How does a nanobody grip a surface where greasy side chains sit right beside charged ones? This site on a MarR family winged helix-turn-helix transcriptional regulator from Streptomyces mixes leucines and valines with acids and a lysine, and burying a charge without a partner is costly. All structures and outcomes here come from computational prediction, and real binding may differ.

Target: MEPGGLAAEWRPRFLRISQAMRRDTQGLAVTITQGAVLSLLRGGPRSVGELARAEGIRPPSMTQIINRMVELGWVARSGPAVRGSHVEITELGNKVWADVTRERVALLAERMDALSDGDRRTLRAALPVLDKLFGPPIS

Starting nanobody: QVQLQESGGGLVQAGGSLRLSCAASGSDLKDAYMGWYRQAPGKQREFVAISSDKSRLYAGSVKGRFTISRDNAKNTVYLQMNSLEPEDTAVYYCNVYVKLKQYWGQGTQVTVSA

Numbering is sequential along each chain, with no antibody scheme. Substitutions are always in the binder, and the baseline is the best design so far.

At the start, binder framework residues Y37 and F47 hold target E71, L72 and G73. Binder Y33 (CDR1) and I50 (CDR2) meet target L92, while Y97 and L100 (CDR3) reach the helix bearing target V96, D99 and V100.

Q: If Y97W+K99H+L100Y were built, would it outbind the baseline?

A: Probably not; it is predicted to fall short. W97 keeps the hydrogen bond to target D99 but trades target L92 for A29 and W74. Y100 leaves target D99 and V100 for L28, A29 and E103, while H99 stays marginal. The new CDR3 contacts apparently do not repay those lost.

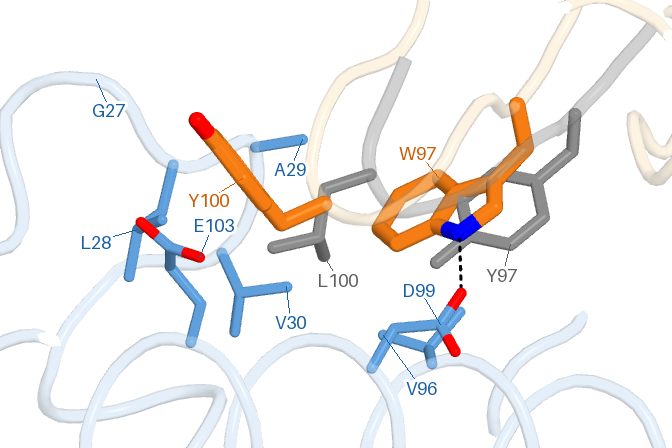
L100Y and Y97W near target L28, A29, V96 and D99, with old side chains gray, new ones orange and target residues blue. The close-ups each come from a single predicted structure, whose polar contacts are dashed; the text counts only contacts that most of the models share.

Q: Is Y33F+I50F+S55I+L57V a tighter or a looser binder than the baseline?

A: Far looser, by prediction. No reliable complex emerges. The mutant removes the hydroxyls of Y33 and S55, the latter bonded to target E91, and adds bulk beside target L92, but the blame cannot be divided.

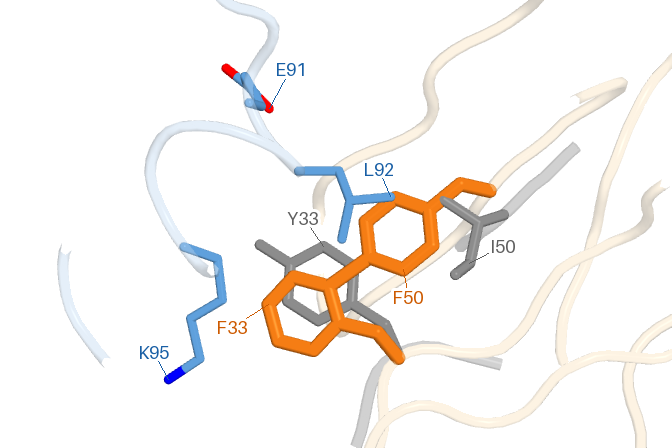
Y33F and I50F with target E91, L92 and K95.

Q: Would S52K hurt how the binder sticks?

A: Yes, it is predicted to hurt. S52 in CDR2 only grazes target E91, whereas the lysine lands near target R102, where like charges probably repel. The binder shifts, and its F47 loses a backbone hydrogen bond to target E71.

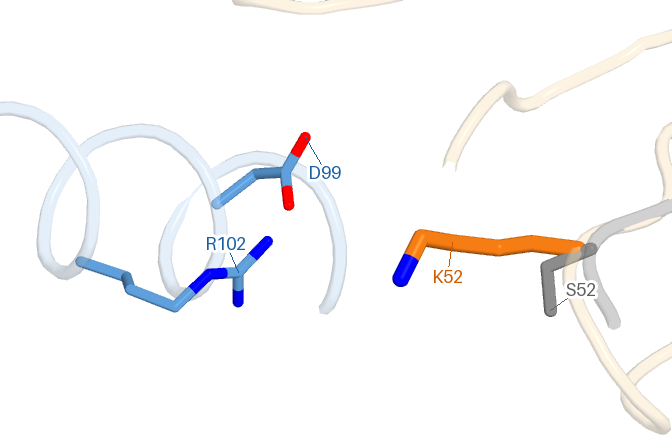
S52K near target D99 and R102, with the old binder laid onto the new pose.

Q: Would L100I beat the baseline?

A: Probably not; it is expected to fall far short. L100 rests against target D99 and V100, and with isoleucine the model finds no dependable pose. The two are equally large and greasy, so branching next to the backbone may spoil the fit or the loop's shape.

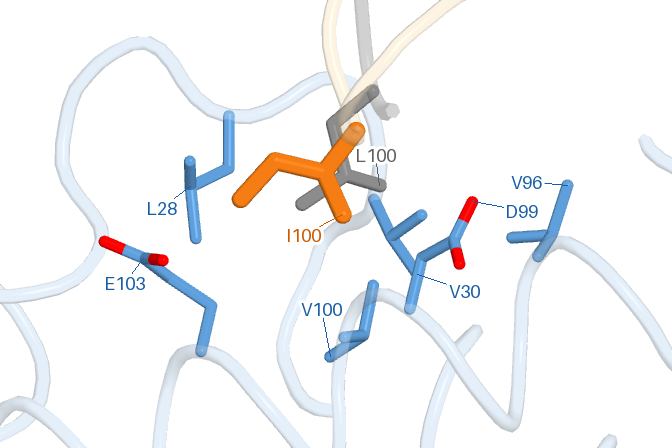
L100I with target L28, D99, V100 and E103.

Q: Does I50V+S52V+L57F+Y97W bind more tightly or more loosely?

A: More tightly, the model predicts, and it becomes the baseline. In a shifted pose, V50 keeps target L92, V52 meets target K95, and F57 moves from target T90 to cover E91, L92 and K95. W97 gives up its hydrogen bond to target D99 and lies against A29, V30, V96 and V100. Binder Y33 now bonds to target D99 and the K95 backbone. Wider nonpolar coverage plausibly helps, though no substitution earns the credit alone.

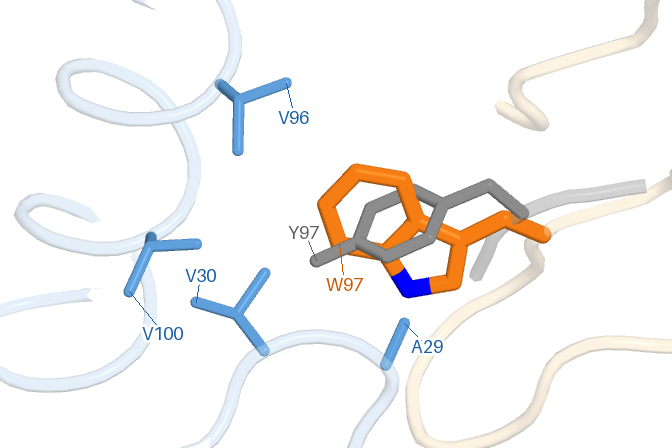
Y97W against target A29, V30, V96 and V100, with the old binder laid onto the new pose.

Q: Would Y33W weaken binding?

A: No, it likely has no real effect, so Y33 stays. Tryptophan covers the same target L92, K95, V96 and D99 and still hydrogen-bonds to D99, though the bond to the K95 backbone goes. Either ring, with its donor group, seems to serve.

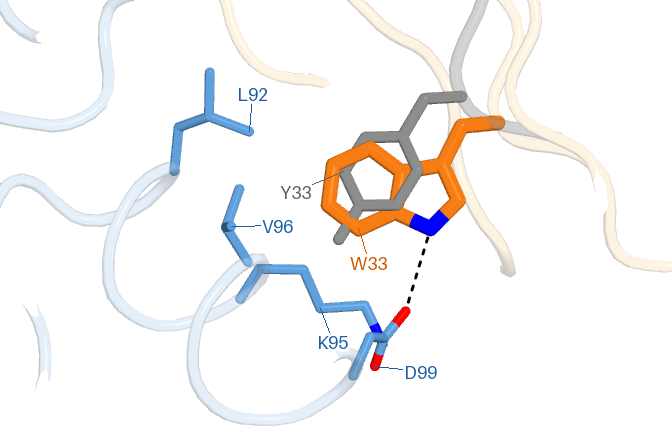
Y33W with target L92, K95, V96 and D99.

Q: Suppose Q102M were made: would it outdo the baseline?

A: Most likely, yes, and it is carried forward. The CDR3 glutamine touches target A29; methionine keeps that contact and adds target L72 and W74. A flexible nonpolar chain probably suits this greasy patch better than an amide does.

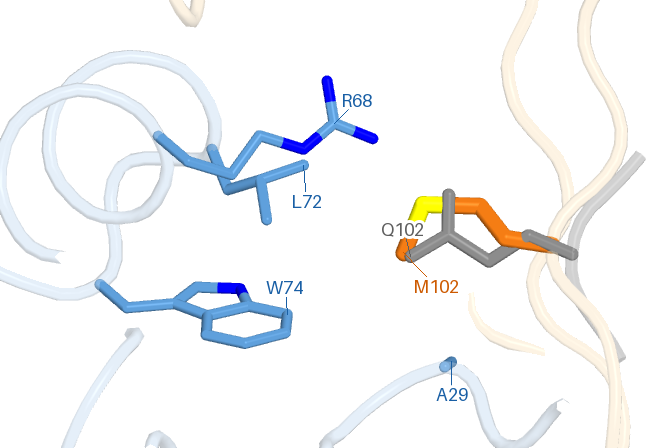
Q102M with target A29, L72 and W74.

Q: Is V52P+D53E+F57I+L100N tighter or looser than the baseline?

A: Looser, in the prediction. P52 and I57 preserve their predecessors' contacts, but E53 drops the salt bridge to target K95, and N100 loses the backbone hydrogen bond L100 had formed with target A29. Binder R45 and F47 also lose their bonds to target E71. These polar losses may add up.

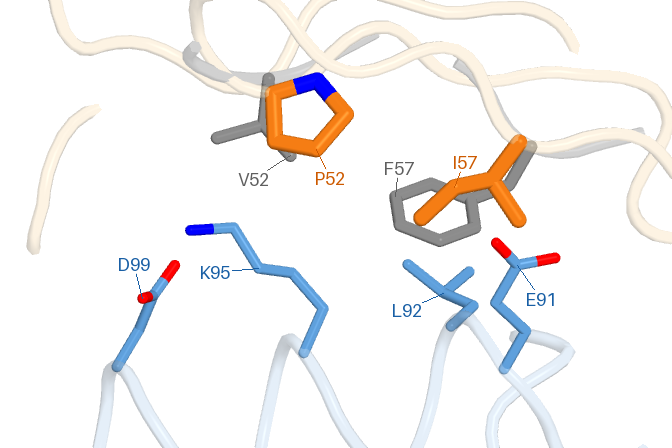
F57I and V52P with target E91, L92 and K95.

Q: Would Y33G+F57M+W97Q+K101R harm the binder's hold?

A: Yes, it is predicted to hurt badly, leaving no trustworthy pose. K101 only brushes target G27, but the other substitutions strip aromatic rings from the target helix spanning E91 to V100. Losing Y33's hydrogen bonds as well is a plausible cause.

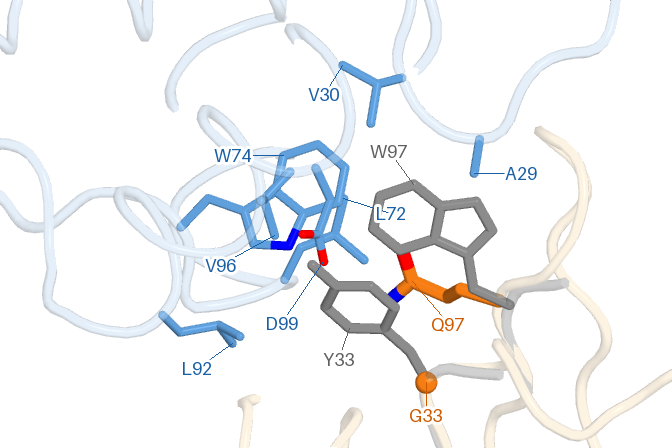
W97Q and Y33G near target A29, L92, V96 and D99, with the mutant laid onto the earlier pose.

Q: If built, would V50M+F57L+W97M surpass the baseline?

A: Most likely, yes, making it the new baseline. M50 stays on target L92, and the restored L57 covers what F57 did. M97 only skims target A29 and V96, and binder R45 loses its salt bridge to target E71. However, binder Y33 gains a hydrogen bond to the target V96 backbone, and S55 gains one to target K95. Shedding bulky rings may let these neighbors settle closer.

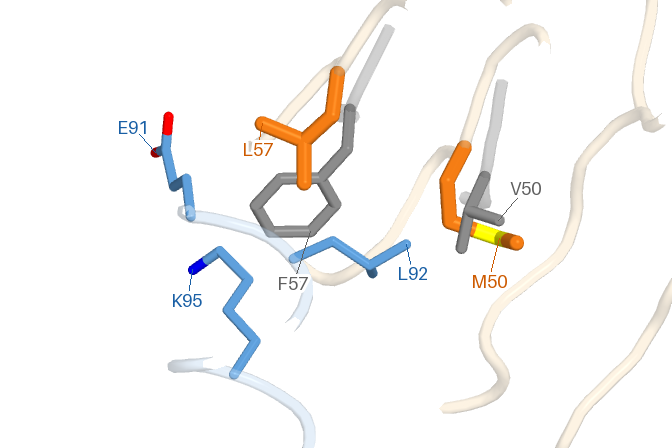
F57L and V50M with target E91, L92 and K95.

Q: Does Y33S+D53S+S55P+L100F give a tighter or a looser binder?

A: A much looser one is predicted. F100 retains leucine's contacts, now target L28, A29, D99, V100 and E103. But S33 scarcely reaches target K95, while S53 and P55 lose the salt bridge and hydrogen bond to it. Dismantling the grip around that lysine is the likelier cause.

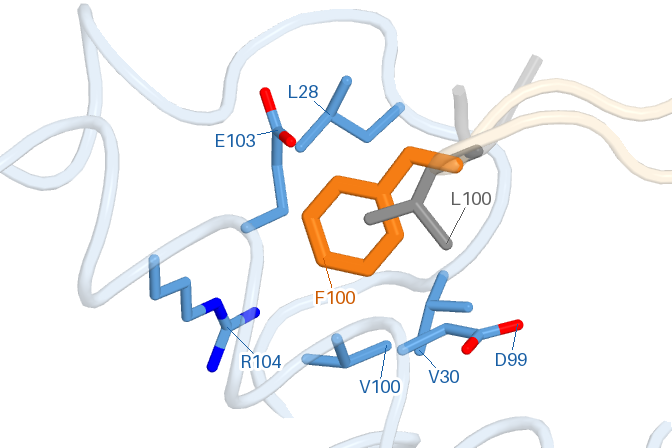
L100F with target L28, D99, V100 and E103.

Q: Would Y33K+S55G+L100Y hurt binding?

A: Yes, severely, according to the model. K33 forms a salt bridge with target D99 but abandons L92, V96 and the backbone hydrogen bonds. G55 releases target K95, and Y100 bonds to target L28 and E103 while leaving D99 and V100. New polar pairings seem unable to replace the lost fit.

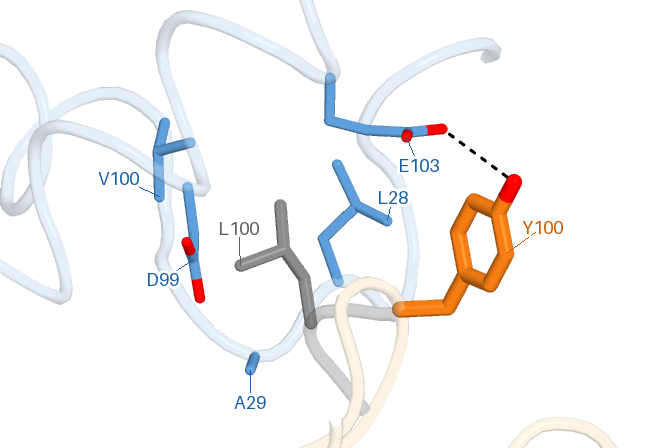
L100Y with target L28, A29, D99, V100 and E103.

Q: Could M50L+K99W+L100D+K101N outbind the baseline?

A: Probably not; a large drop is predicted. L50 keeps target L92, and W99 takes over target L28, E103 and the A29 backbone bond. D100 and N101 hardly engage the target, and binder F47 loses its bond to target E71. An acid is probably ill suited to a spot flanked by target D99 and E103.

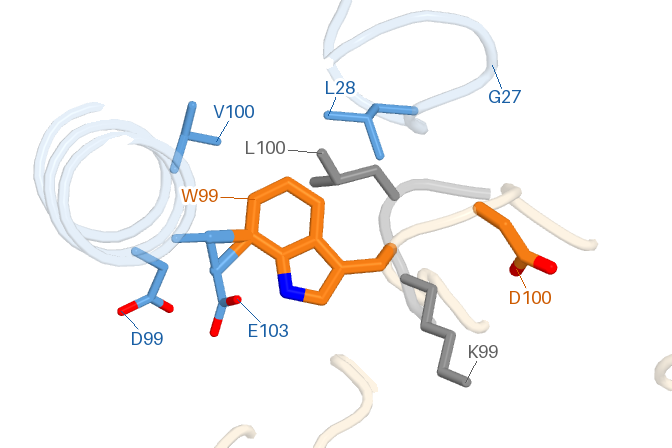
L100D and K99W near target L28, D99, V100 and E103, with the old binder laid onto the new pose.

Q: Relative to the baseline, is Y33L+L57N+L100F tighter or looser?

A: Far looser, as modelled. L33 retains only target K95, N57 only target E91, and F100 slips off target D99 and V100. Binder S55 switches from target K95 to E91. Much of the helix is uncovered, which probably explains the drop.

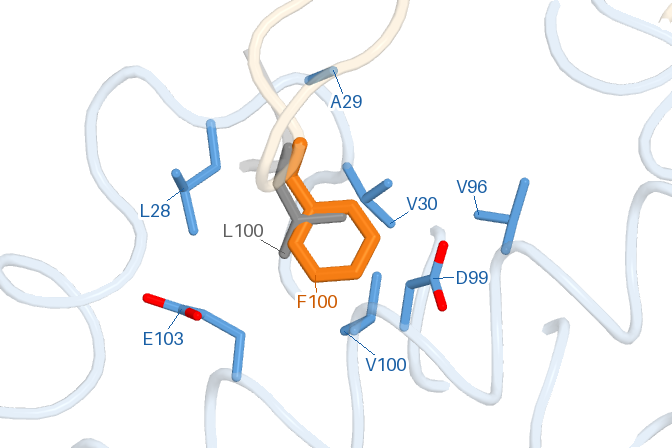
L100F with target L28, A29, D99, V100 and E103.

Q: Would M50F+L57R+K101Y impair the binder?

A: Yes, it is expected to hurt greatly. The model cannot place it with confidence. F50 may crowd target L92, R57 puts positive charge where leucine met target L92 and K95, and Y101 replaces a lysine touching target L28. Their separate effects are unknown.

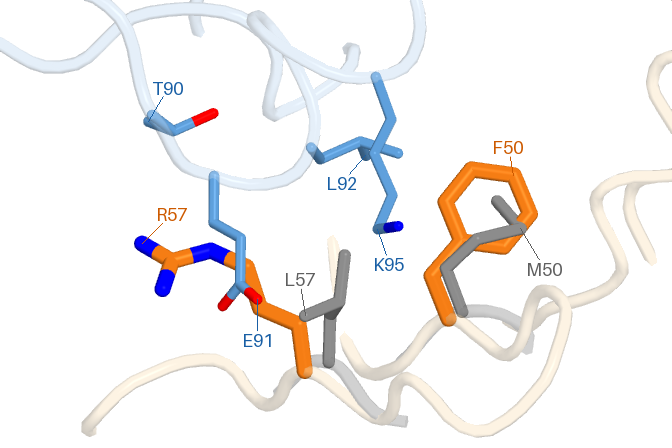
L57R and M50F with target T90, E91, L92 and K95.

The best design carries I50M+S52V+Y97M+Q102M relative to the start. It is predicted to bind far better, with a confidently modelled interface.

Final nanobody: QVQLQESGGGLVQAGGSLRLSCAASGSDLKDAYMGWYRQAPGKQREFVAMSVDKSRLYAGSVKGRFTISRDNAKNTVYLQMNSLEPEDTAVYYCNVMVKLKMYWGQGTQVTVSA

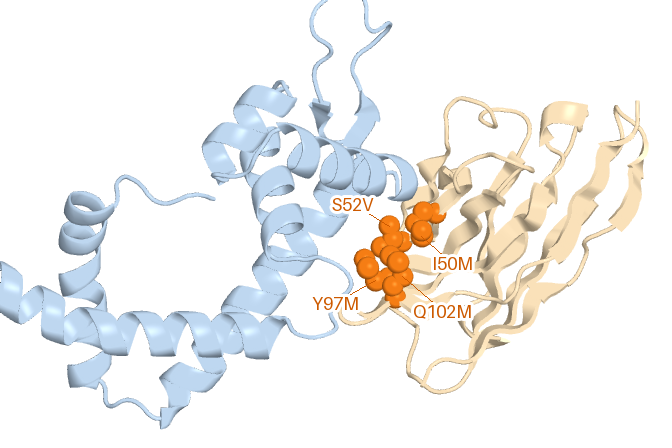
The final complex, with the target pale blue, the binder pale orange and side chains that differ from the start as orange spheres.

The predictions favor an aromatic hydrogen-bond donor at binder position 33, tyrosine or tryptophan, spanning target L92 to D99. They favor nonpolar M50, V52 and L57 around target L92 and K95, with binder D53 and S55 supplying polar partners for that lysine, though this evidence comes from combined substitutions. In CDR3, they favor leucine at 100, bridging the target's L28 loop and V100 helix, and methionine at 102, against target A29 and L72. Binder position 97 needs no large ring, and framework Y37 and F47 anchor the design at target E71 to G73.

The clearest things to avoid are lysine at binder position 52 and isoleucine at 100, each predicted to hurt on its own. Phenylalanine at 50, polar or charged residues at 57 and 100, and anything at 33 lacking either the ring or the donor are also suspect, although they appear only alongside other substitutions.